A nanobody interface on a DUF2288 domain-containing protein

A tryptophan on one of the target's strands is the landmark of this site, presenting a broad ring among aliphatic side chains, charged groups and accessible backbone. The target is a DUF2288 domain-containing protein from Gammaproteobacteria, and the binder is a nanobody. Nothing was assayed: all structures and effects on binding are a model's predictions.

Target sequence: MGDDESLGHRERLNLETGRISWDELARFFARGVVIHVAAGMDLVEVAECLSRDDVPTLEGWLNAGRVARASDDDARAWTAANTEFWCVVVAPWVVVQELDPEQAAEVTPAGAPIAAG

Starting nanobody: DVQLVESGGGLVQPGGSLRLSCAASSLTISYYNMGWFRQAPGKEREFIGIINAYTGRTFYAVSVKGRFTISRDNSKNTLYLQMNSLRPEDTAVYYCAARAKPGPLGGDRFDYWGQGTLVTVSS

Structure prediction before any mutation:
């Protein structure tokens, strides 16, 4: 099977992306490690910049309002809307981008997952 | 309830091609990391490949890289596996699967599985 280290860090971040609901994200928010990415941004690009500590690029996005640490106002809105997110982890950071409520309803299955073994 | 239903399996000669389909209901595939697996008799289930929901990029096991291609048609809510240059070793039941969470947050398990479609590669 090939050496997974040869795939590069960006490609591994692509494999690690997924979704998270607010009720699961809230514990990470309480620890102060949630980074919110604006709609239209490439979540993986932000995660890559975080992983290589690209401070100038990150500061540019922060100043432009495209990336921010999640605020208490964000948490209140997310609680009210039961928000669903695109998500990638760059430890200790949990980097998220919102799905709108209509899209979130479409991704919530009618039945809970059944353990298949 | 979520259902994933594979189709397109059958008997094919070595060197031949097949296209498998996985039709999803009560689940929008563009919001899930979608994968293909196979299980030959007496063997453990083998990962074939995955298409990432967010980026649309694909990754493949070494055993099928270059021969198999995963694609999706979001308008039909259907995942595909194009299998070319088939070998007797590719004989297996093929499964599609869906995963919502990233590995660090949800472990390495897929949340939903199809029932499988049999592919037999024999002369």
């Amino acid at each position: 099977m090939g050496d997974d280290e040869s795939l590069g860090h960006r490609e591994r971040l692509n494999l690690e992306t997924g979704r998270i609901s607010w009720d699961e994200l809230a514990r990470f928010f309480a620890r102060g490690v949630v980074i919110h990415v604006a709609a239209g941004m490439d979540l993986v690009e932000v995660a890559e910049c975080l992983s290589r500590d690209d401070v100038p690029t990150l500061e540019g996005w922060l100043n432009a309002g495209r990336v921010a640490r999640a605020s208490d106002d964000d948490a209140r809105a997310w609680t009210a809307a039961n928000t669903e997110f695109w998500c990638v982890v760059v430890a200790p950071w949990v980097v998220v981008q919102e799905l709108d409520p209509e899209q979130a309803a479409e991704v919530t299955p009618a039945g809970a997952p059944i353990a298949a073994g | 309830d979520v259902q994933l239903v594979e189709s397109g399996g059958g008997l094919v000669q070595p060197g031949g091609s097949l296209r498998l389909s996985c039709a999803a209901s009560s689940l929008t595939i563009s919001y899930y990391n979608m994968g293909w697996f196979r299980q030959a008799p007496g063997k453990e289930r083998e990962f074939i490949g995955i298409i990432n929901a967010y980026t649309g990029r694909t990754f493949y096991a070494v055993s099928v890289k270059g021969r198999f291609t995963i694609s999706r048609d979001n308008s039909k809510n259907t995942l595909y596996l194009q299998m070319n240059s088939l070998r007797p070793e590719d004989t297996a039941v093929y499964y599609c699967a869906a995963r919502a969470k990233p590995g660090p947050l949800g472990g390495d398990r897929f949340d939903y599985w199809g029932q499988g479609t049999l592919v037999t590669v024999s002369s």

Numbering is sequential along each chain and follows no antibody scheme. At the start, the binder's Y31, A53 and Y54 gathered around that tryptophan, target W86. CDR2 also reached target N14 and L15, while CDR3 met the backbone of target R19, the charge of E24 and the nonpolar side chains of F28 and V89. Each step was made from, and compared with, the working design, the best variant up to that point.

The first step, S30F + F59I, was predicted to be harmless but brought no gain, and was not kept. In CDR1, serine and phenylalanine alike only grazed target W86. In CDR2, F59 had rested against target E11 and L15, whereas isoleucine found no lasting partner. That packing seemed dispensable, although the edits were not separated.

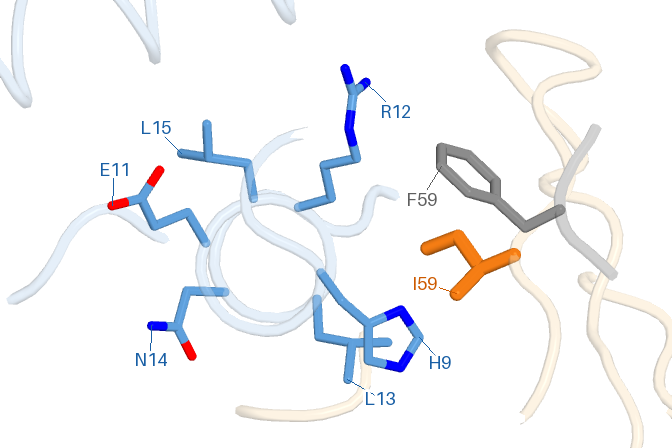
F59I near target E11, N14 and L15, with the old side chain in gray, the new one in orange and target residues in blue. The close-ups each come from a single predicted structure, whose polar contacts are dashed; the text follows the consensus of the predictions, so the two can differ.

T55N, in CDR2, made the nanobody more likely to bind, by the model, and entered the working design. Threonine had simply leaned on target N14, while asparagine formed a hydrogen bond with it. Amides can both donate and accept hydrogen bonds, and this pairing probably explained the gain.

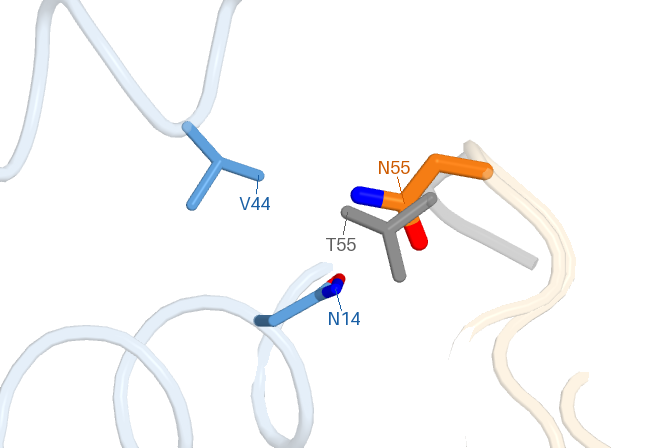
T55N with target N14 and V44.

A53W, in the same loop, was far inferior by the score and was dropped. Alanine had set its methyl group against target W86. With tryptophan there, the model could not place the nanobody reliably, which suggested too little room for a bulky ring.

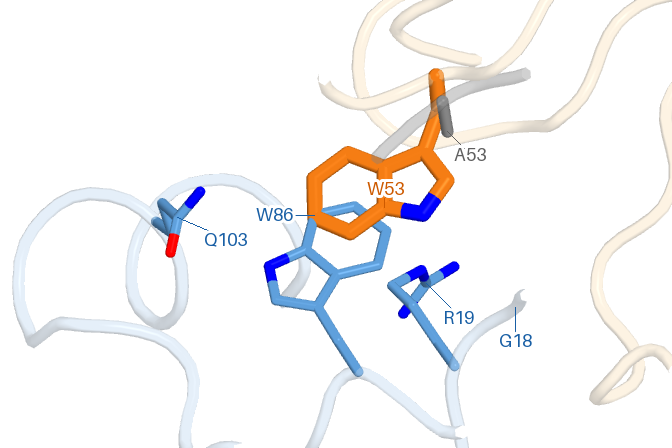
A53W laid onto the earlier design's pose, with target G18, R19, W86 and Q103.

The CDR2 pair Y54W + R57D was predicted to be very harmful. Y54 had nestled among target T17, L43, V44 and W86, hydrogen bonding to Q97 and to the backbone of M41 and L43. Binder R57 had lain against target N14. The variant had no dependable binding geometry, and this step alone could not divide the blame.

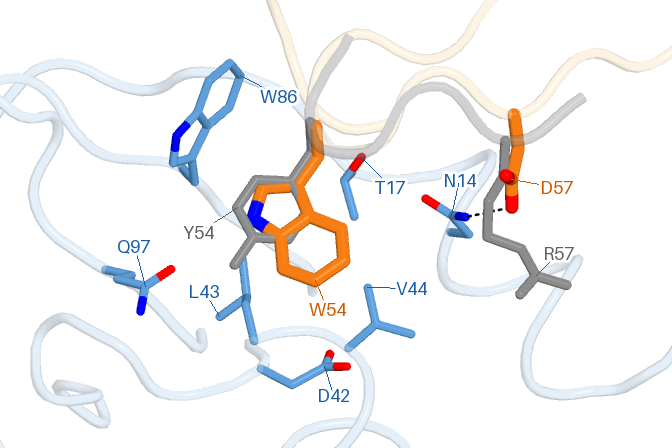
Y54W + R57D with target N14, T17, L43, V44, W86 and Q97.

With K101F, in CDR3, the nanobody was much less likely to bind, by the model. Lysine had formed a salt bridge with E24 on a target helix. An uncharged ring cannot pair with a carboxylate in that way, a plausible reason why no convincing complex emerged.

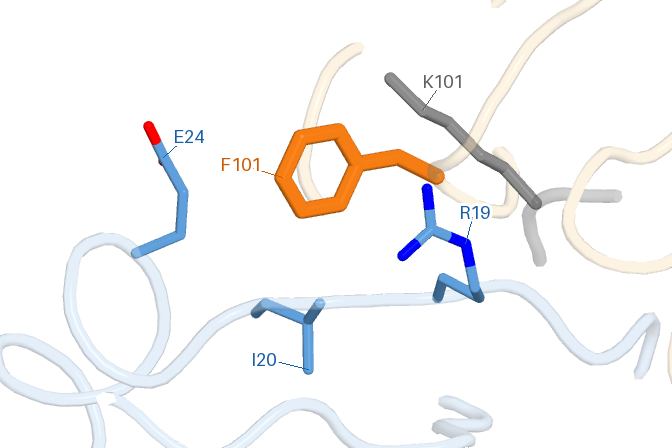
K101F with target R19, I20 and E24.

F59M was about level by the score, leaving the working design unchanged. Methionine took over this CDR2 phenylalanine's contact with target L15, and binder Y31 gained packing against target R19. A flexible nonpolar chain apparently covered the leucine about as well as a ring.

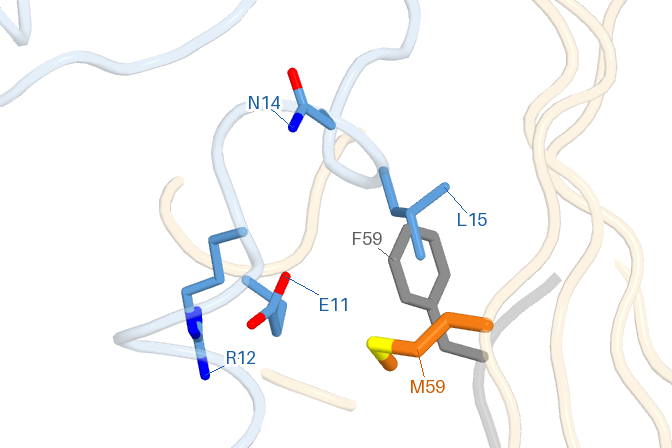
F59M with target E11, R12, N14 and L15.

Y54W, now on its own, was far inferior by the score. The nanobody again lacked a settled position, so R57D was not needed for that effect. Tryptophan is larger than tyrosine and has no hydroxyl. It probably could neither fit among target L43, V44 and W86 nor reproduce the bonds to Q97 and the nearby backbone.

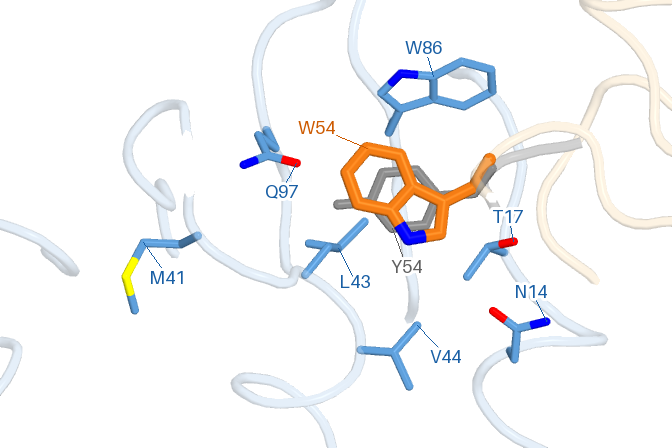
Y54W with target T17, M41, L43, V44, W86 and Q97.

The CDR3 edit L105Q was predicted to be strongly harmful. Leucine had covered target F28 and V89, and with glutamine the arrangement of the complex became uncertain. A polar amide gives up favorable contact with water when pressed against such a hydrophobic patch, which may explain the loss.

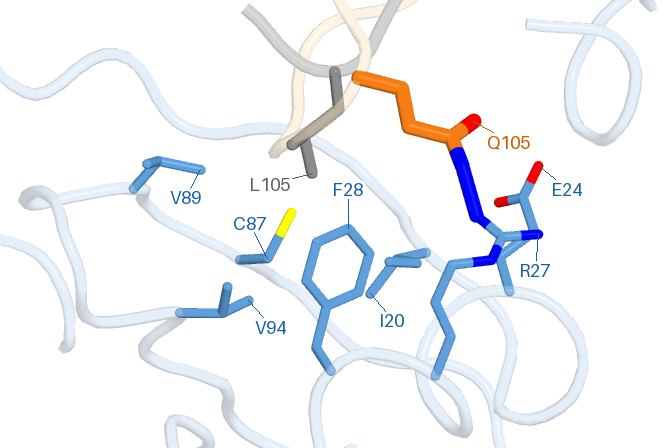
L105Q with target F28, C87, V89 and V94.

Y54F + K101A left the nanobody far less likely to bind, by the model, with no trustworthy placement. Phenylalanine kept the CDR2 ring but lacked the hydroxyl for bonding to target Q97 and the backbone, while alanine removed the CDR3 charge facing target E24. Either loss could have been responsible, so the hydroxyl's own value remained open.

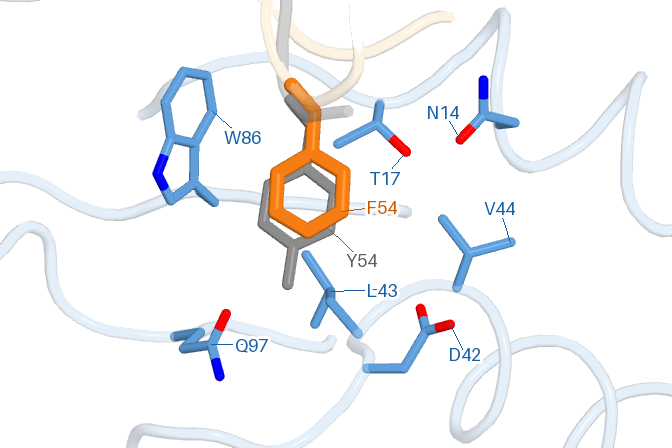
Y54F with target T17, L43, V44, W86 and Q97.

N33L, in CDR1, was markedly inferior by the score. Asparagine had hydrogen bonded to the backbone of target T17. Leucine is similar in size but its side chain cannot make that bond, and the resulting uncertain complex may have reflected a backbone group left without a partner.

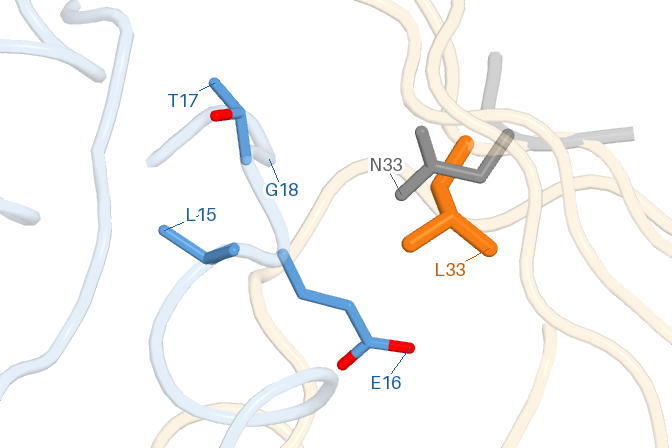
N33L with target L15, E16, T17 and G18.

N33R, at the same position, was predicted to be very harmful too, and no clear binding mode appeared. Arginine can donate hydrogen bonds, but it is charged and much longer than asparagine. Meeting the backbone of target T17 seemed to require a particular reach as well as polarity.

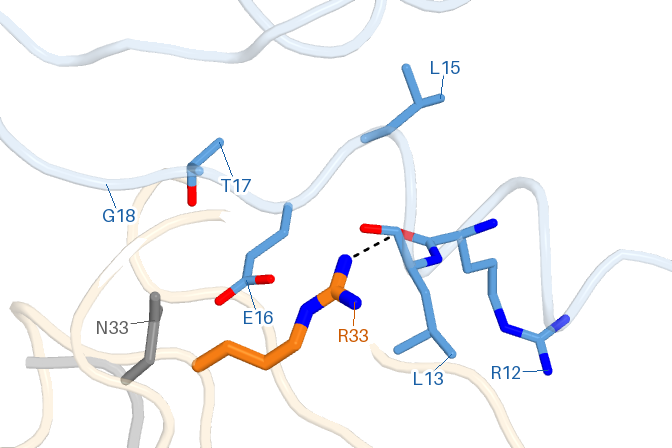
N33R with target L15, E16, T17 and G18.

Y31R + Y54P made the nanobody much less likely to bind, by the model. In CDR1, Y31 had lain against target W86, Q103, E106 and V107, hydrogen bonding to E106 and, through its own backbone, to R19. The edits stripped both aromatic rings from around target W86, and proline may also have distorted CDR2. The variant could not be placed with confidence, and neither edit could be singled out.

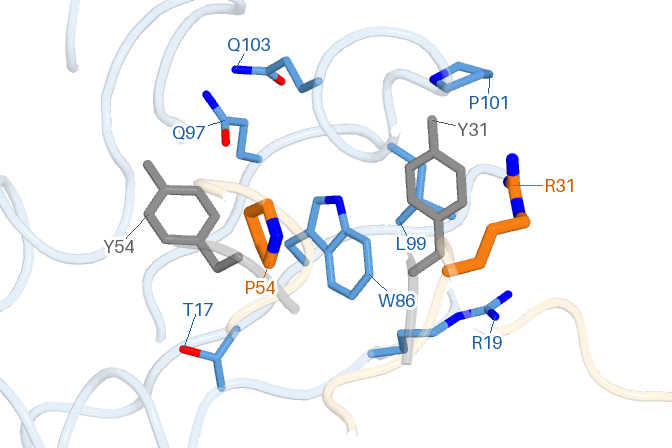
Y31R + Y54P with target T17, R19, W86, Q97 and Q103.

L105I was superior by the score and joined T55N in the working design. The nanobody shifted, and this CDR3 side chain moved from target F28 and V89 to L15. Binder N52 gained a hydrogen bond to target N14, while binder P104 lost touch with target V89. Unlike glutamine, isoleucine kept the position nonpolar. Its branching near the backbone may have favored the new seating, though the contacts gave no clear reason for the gain.

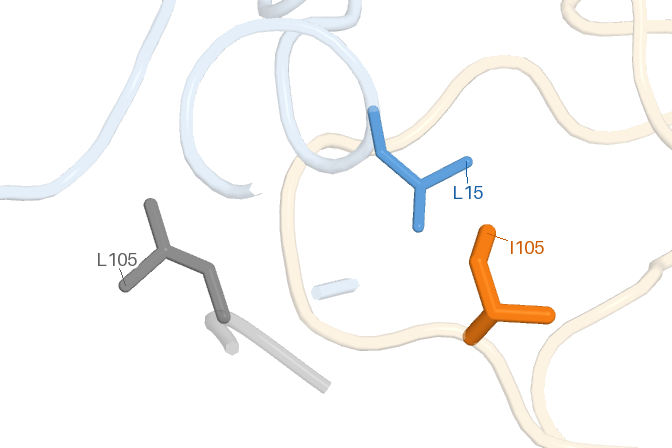
L105I beside target L15, with the old binder laid onto the new pose.

Y54W, repeated on this new working design, was again predicted to be very harmful. Tyrosine had kept its packing around target L43, V44 and W86 and its hydrogen bonds through the shift, and tryptophan still gave no credible complex. The new seating had apparently made this spot no more accommodating.

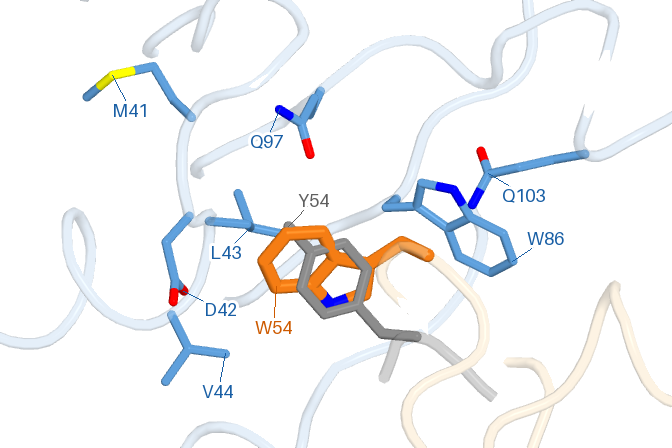
Y54W with target M41, L43, V44, W86 and Q97.

With N33Q, the nanobody was far less likely to bind, by the model, and its position was unresolved. Glutamine carries the same amide as asparagine on a chain one methylene longer. Together with leucine and arginine, it suggested that the bond to the backbone of target T17 depended on a short polar side chain.

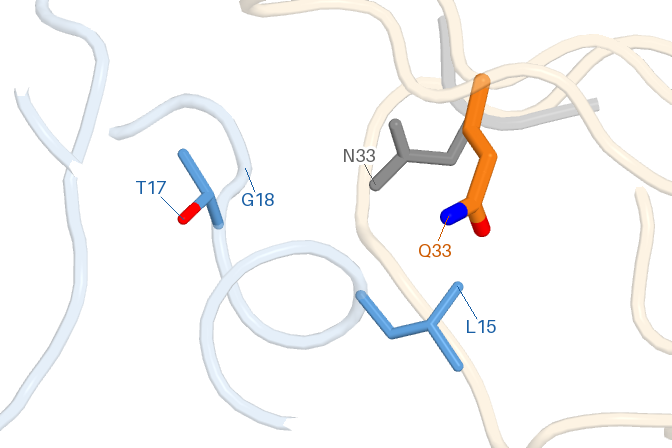
N33Q with target L15, T17 and G18.

Y31E, in CDR1, was far inferior by the score. Glutamate formed a salt bridge with target R19 in place of tyrosine's contacts with R19, W86, Q103, E106 and V107. The nanobody moved, binder I50 left target L15, and binder N52 lost its hydrogen bonds to target N14. The charge pair seemed a poor trade for a broadly packed ring.

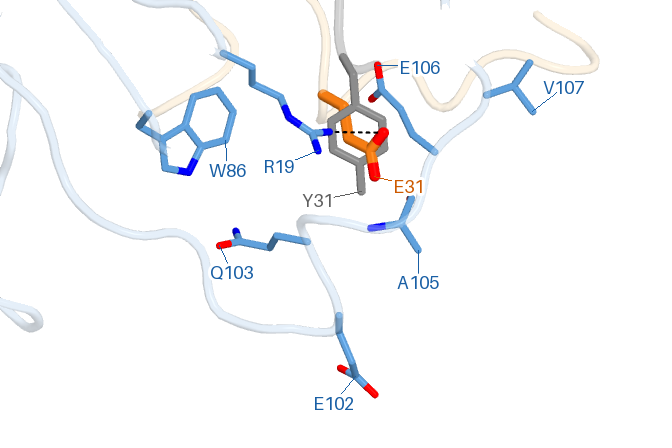
Y31E with target R19, W86, Q103, E106 and V107.

N33Q + F59E was predicted to be severely harmful and yielded no reliable complex. Besides altering the partner of target T17, it put an acid where F59 had touched target E11, N14 and L15. Repulsion from E11 was possible, but N33Q alone had already caused a large drop, so little could be learned about F59E.

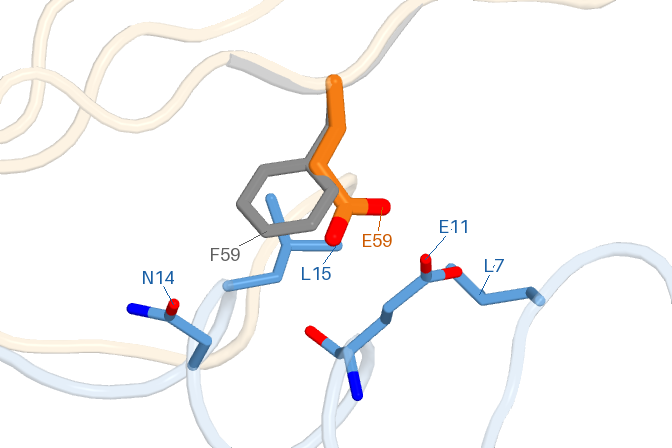
F59E laid onto the earlier design's pose, with target L7, E11, N14 and L15.

T28K + N52L was predicted to be helpful, and both edits passed into the working design. In CDR1, threonine had made no lasting contact, whereas lysine lay against target E106, a suitable neighbor for a positive charge. In CDR2, leucine exchanged asparagine's hydrogen bonds with target N14 and T17 for packing against N14 and L15.

Elsewhere, binder R99 gained a hydrogen bond to the backbone of target L15, binder P104 returned to target V89, and binder I105 reached target F28. Packing of binder I50 on target L15 and of binder Y54 on target T17 was lost. A closer CDR3 fit may have contributed, but neither edit could be credited alone.

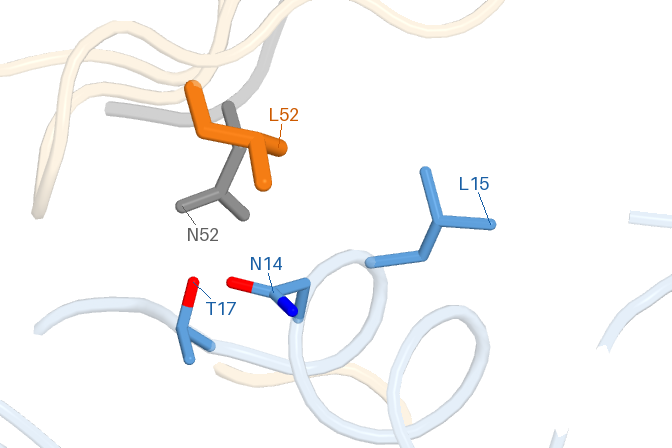
N52L with target N14, L15 and T17.

Y32L, in CDR1, made the nanobody much less likely to bind, by the model, and was not kept. Y32 had hydrogen bonded to target R19 at the start but by now only brushed R19 and T108. Leucine held no contact, the nanobody shifted, and binder Y31 lost its backbone hydrogen bond to target R19. The tyrosine's slight contacts did not explain so large a drop; it may have supported the loop's shape.

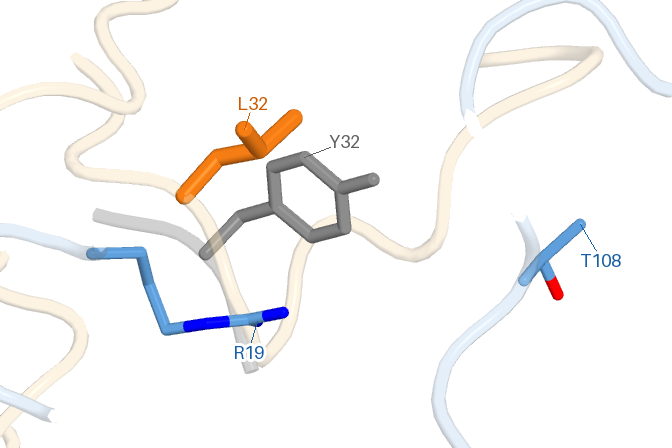
Y32L with target R19 and T108.

The best design in the series carried T28K + N52L + T55N + L105I. It was far superior to the start by the score, and its interface was predicted with confidence.

Final nanobody: DVQLVESGGGLVQPGGSLRLSCAASSLKISYYNMGWFRQAPGKEREFIGIILAYNGRTFYAVSVKGRFTISRDNSKNTLYLQMNSLRPEDTAVYYCAARAKPGPIGGDRFDYWGQGTLVTVSS

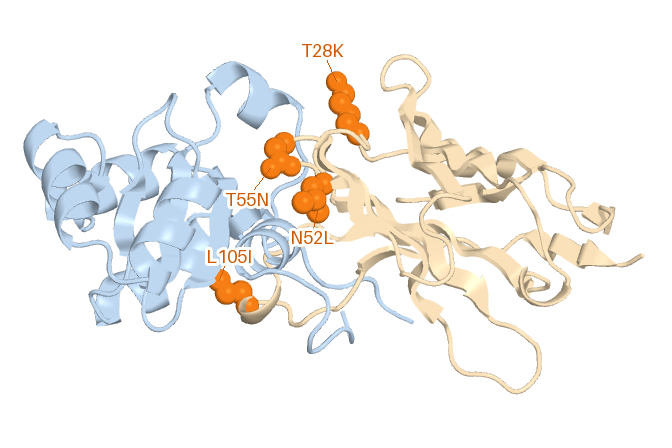
The whole final complex, with the target in pale blue, the binder in pale orange and the side chains that differ from the start as orange spheres.

Overall, the predictions favored a binder that surrounded target W86 with tyrosines at 31 and 54 and a small alanine at 53. They also favored the short amide of N33 facing the backbone of target T17, the positive charge of K101 opposite target E24, and the retention of Y32 despite its light contact. Binder position 105 did best with a branched nonpolar chain near target F28 and V89, isoleucine ahead of leucine. Asparagine at 55 suited target N14, and binder K28 and L52 were supported only as a pair. Position 59 was more forgiving, accepting methionine and, alongside S30F, isoleucine.

The predictions argued against tryptophan at binder position 53 or 54, a longer or nonpolar side chain at 33, an acid at 31, leucine at 32, a neutral ring at 101 and a polar amide at 105. Even changes that looked conservative, such as N33Q and Y54W, carried large predicted costs, so size and reach appeared to matter here as much as chemical class.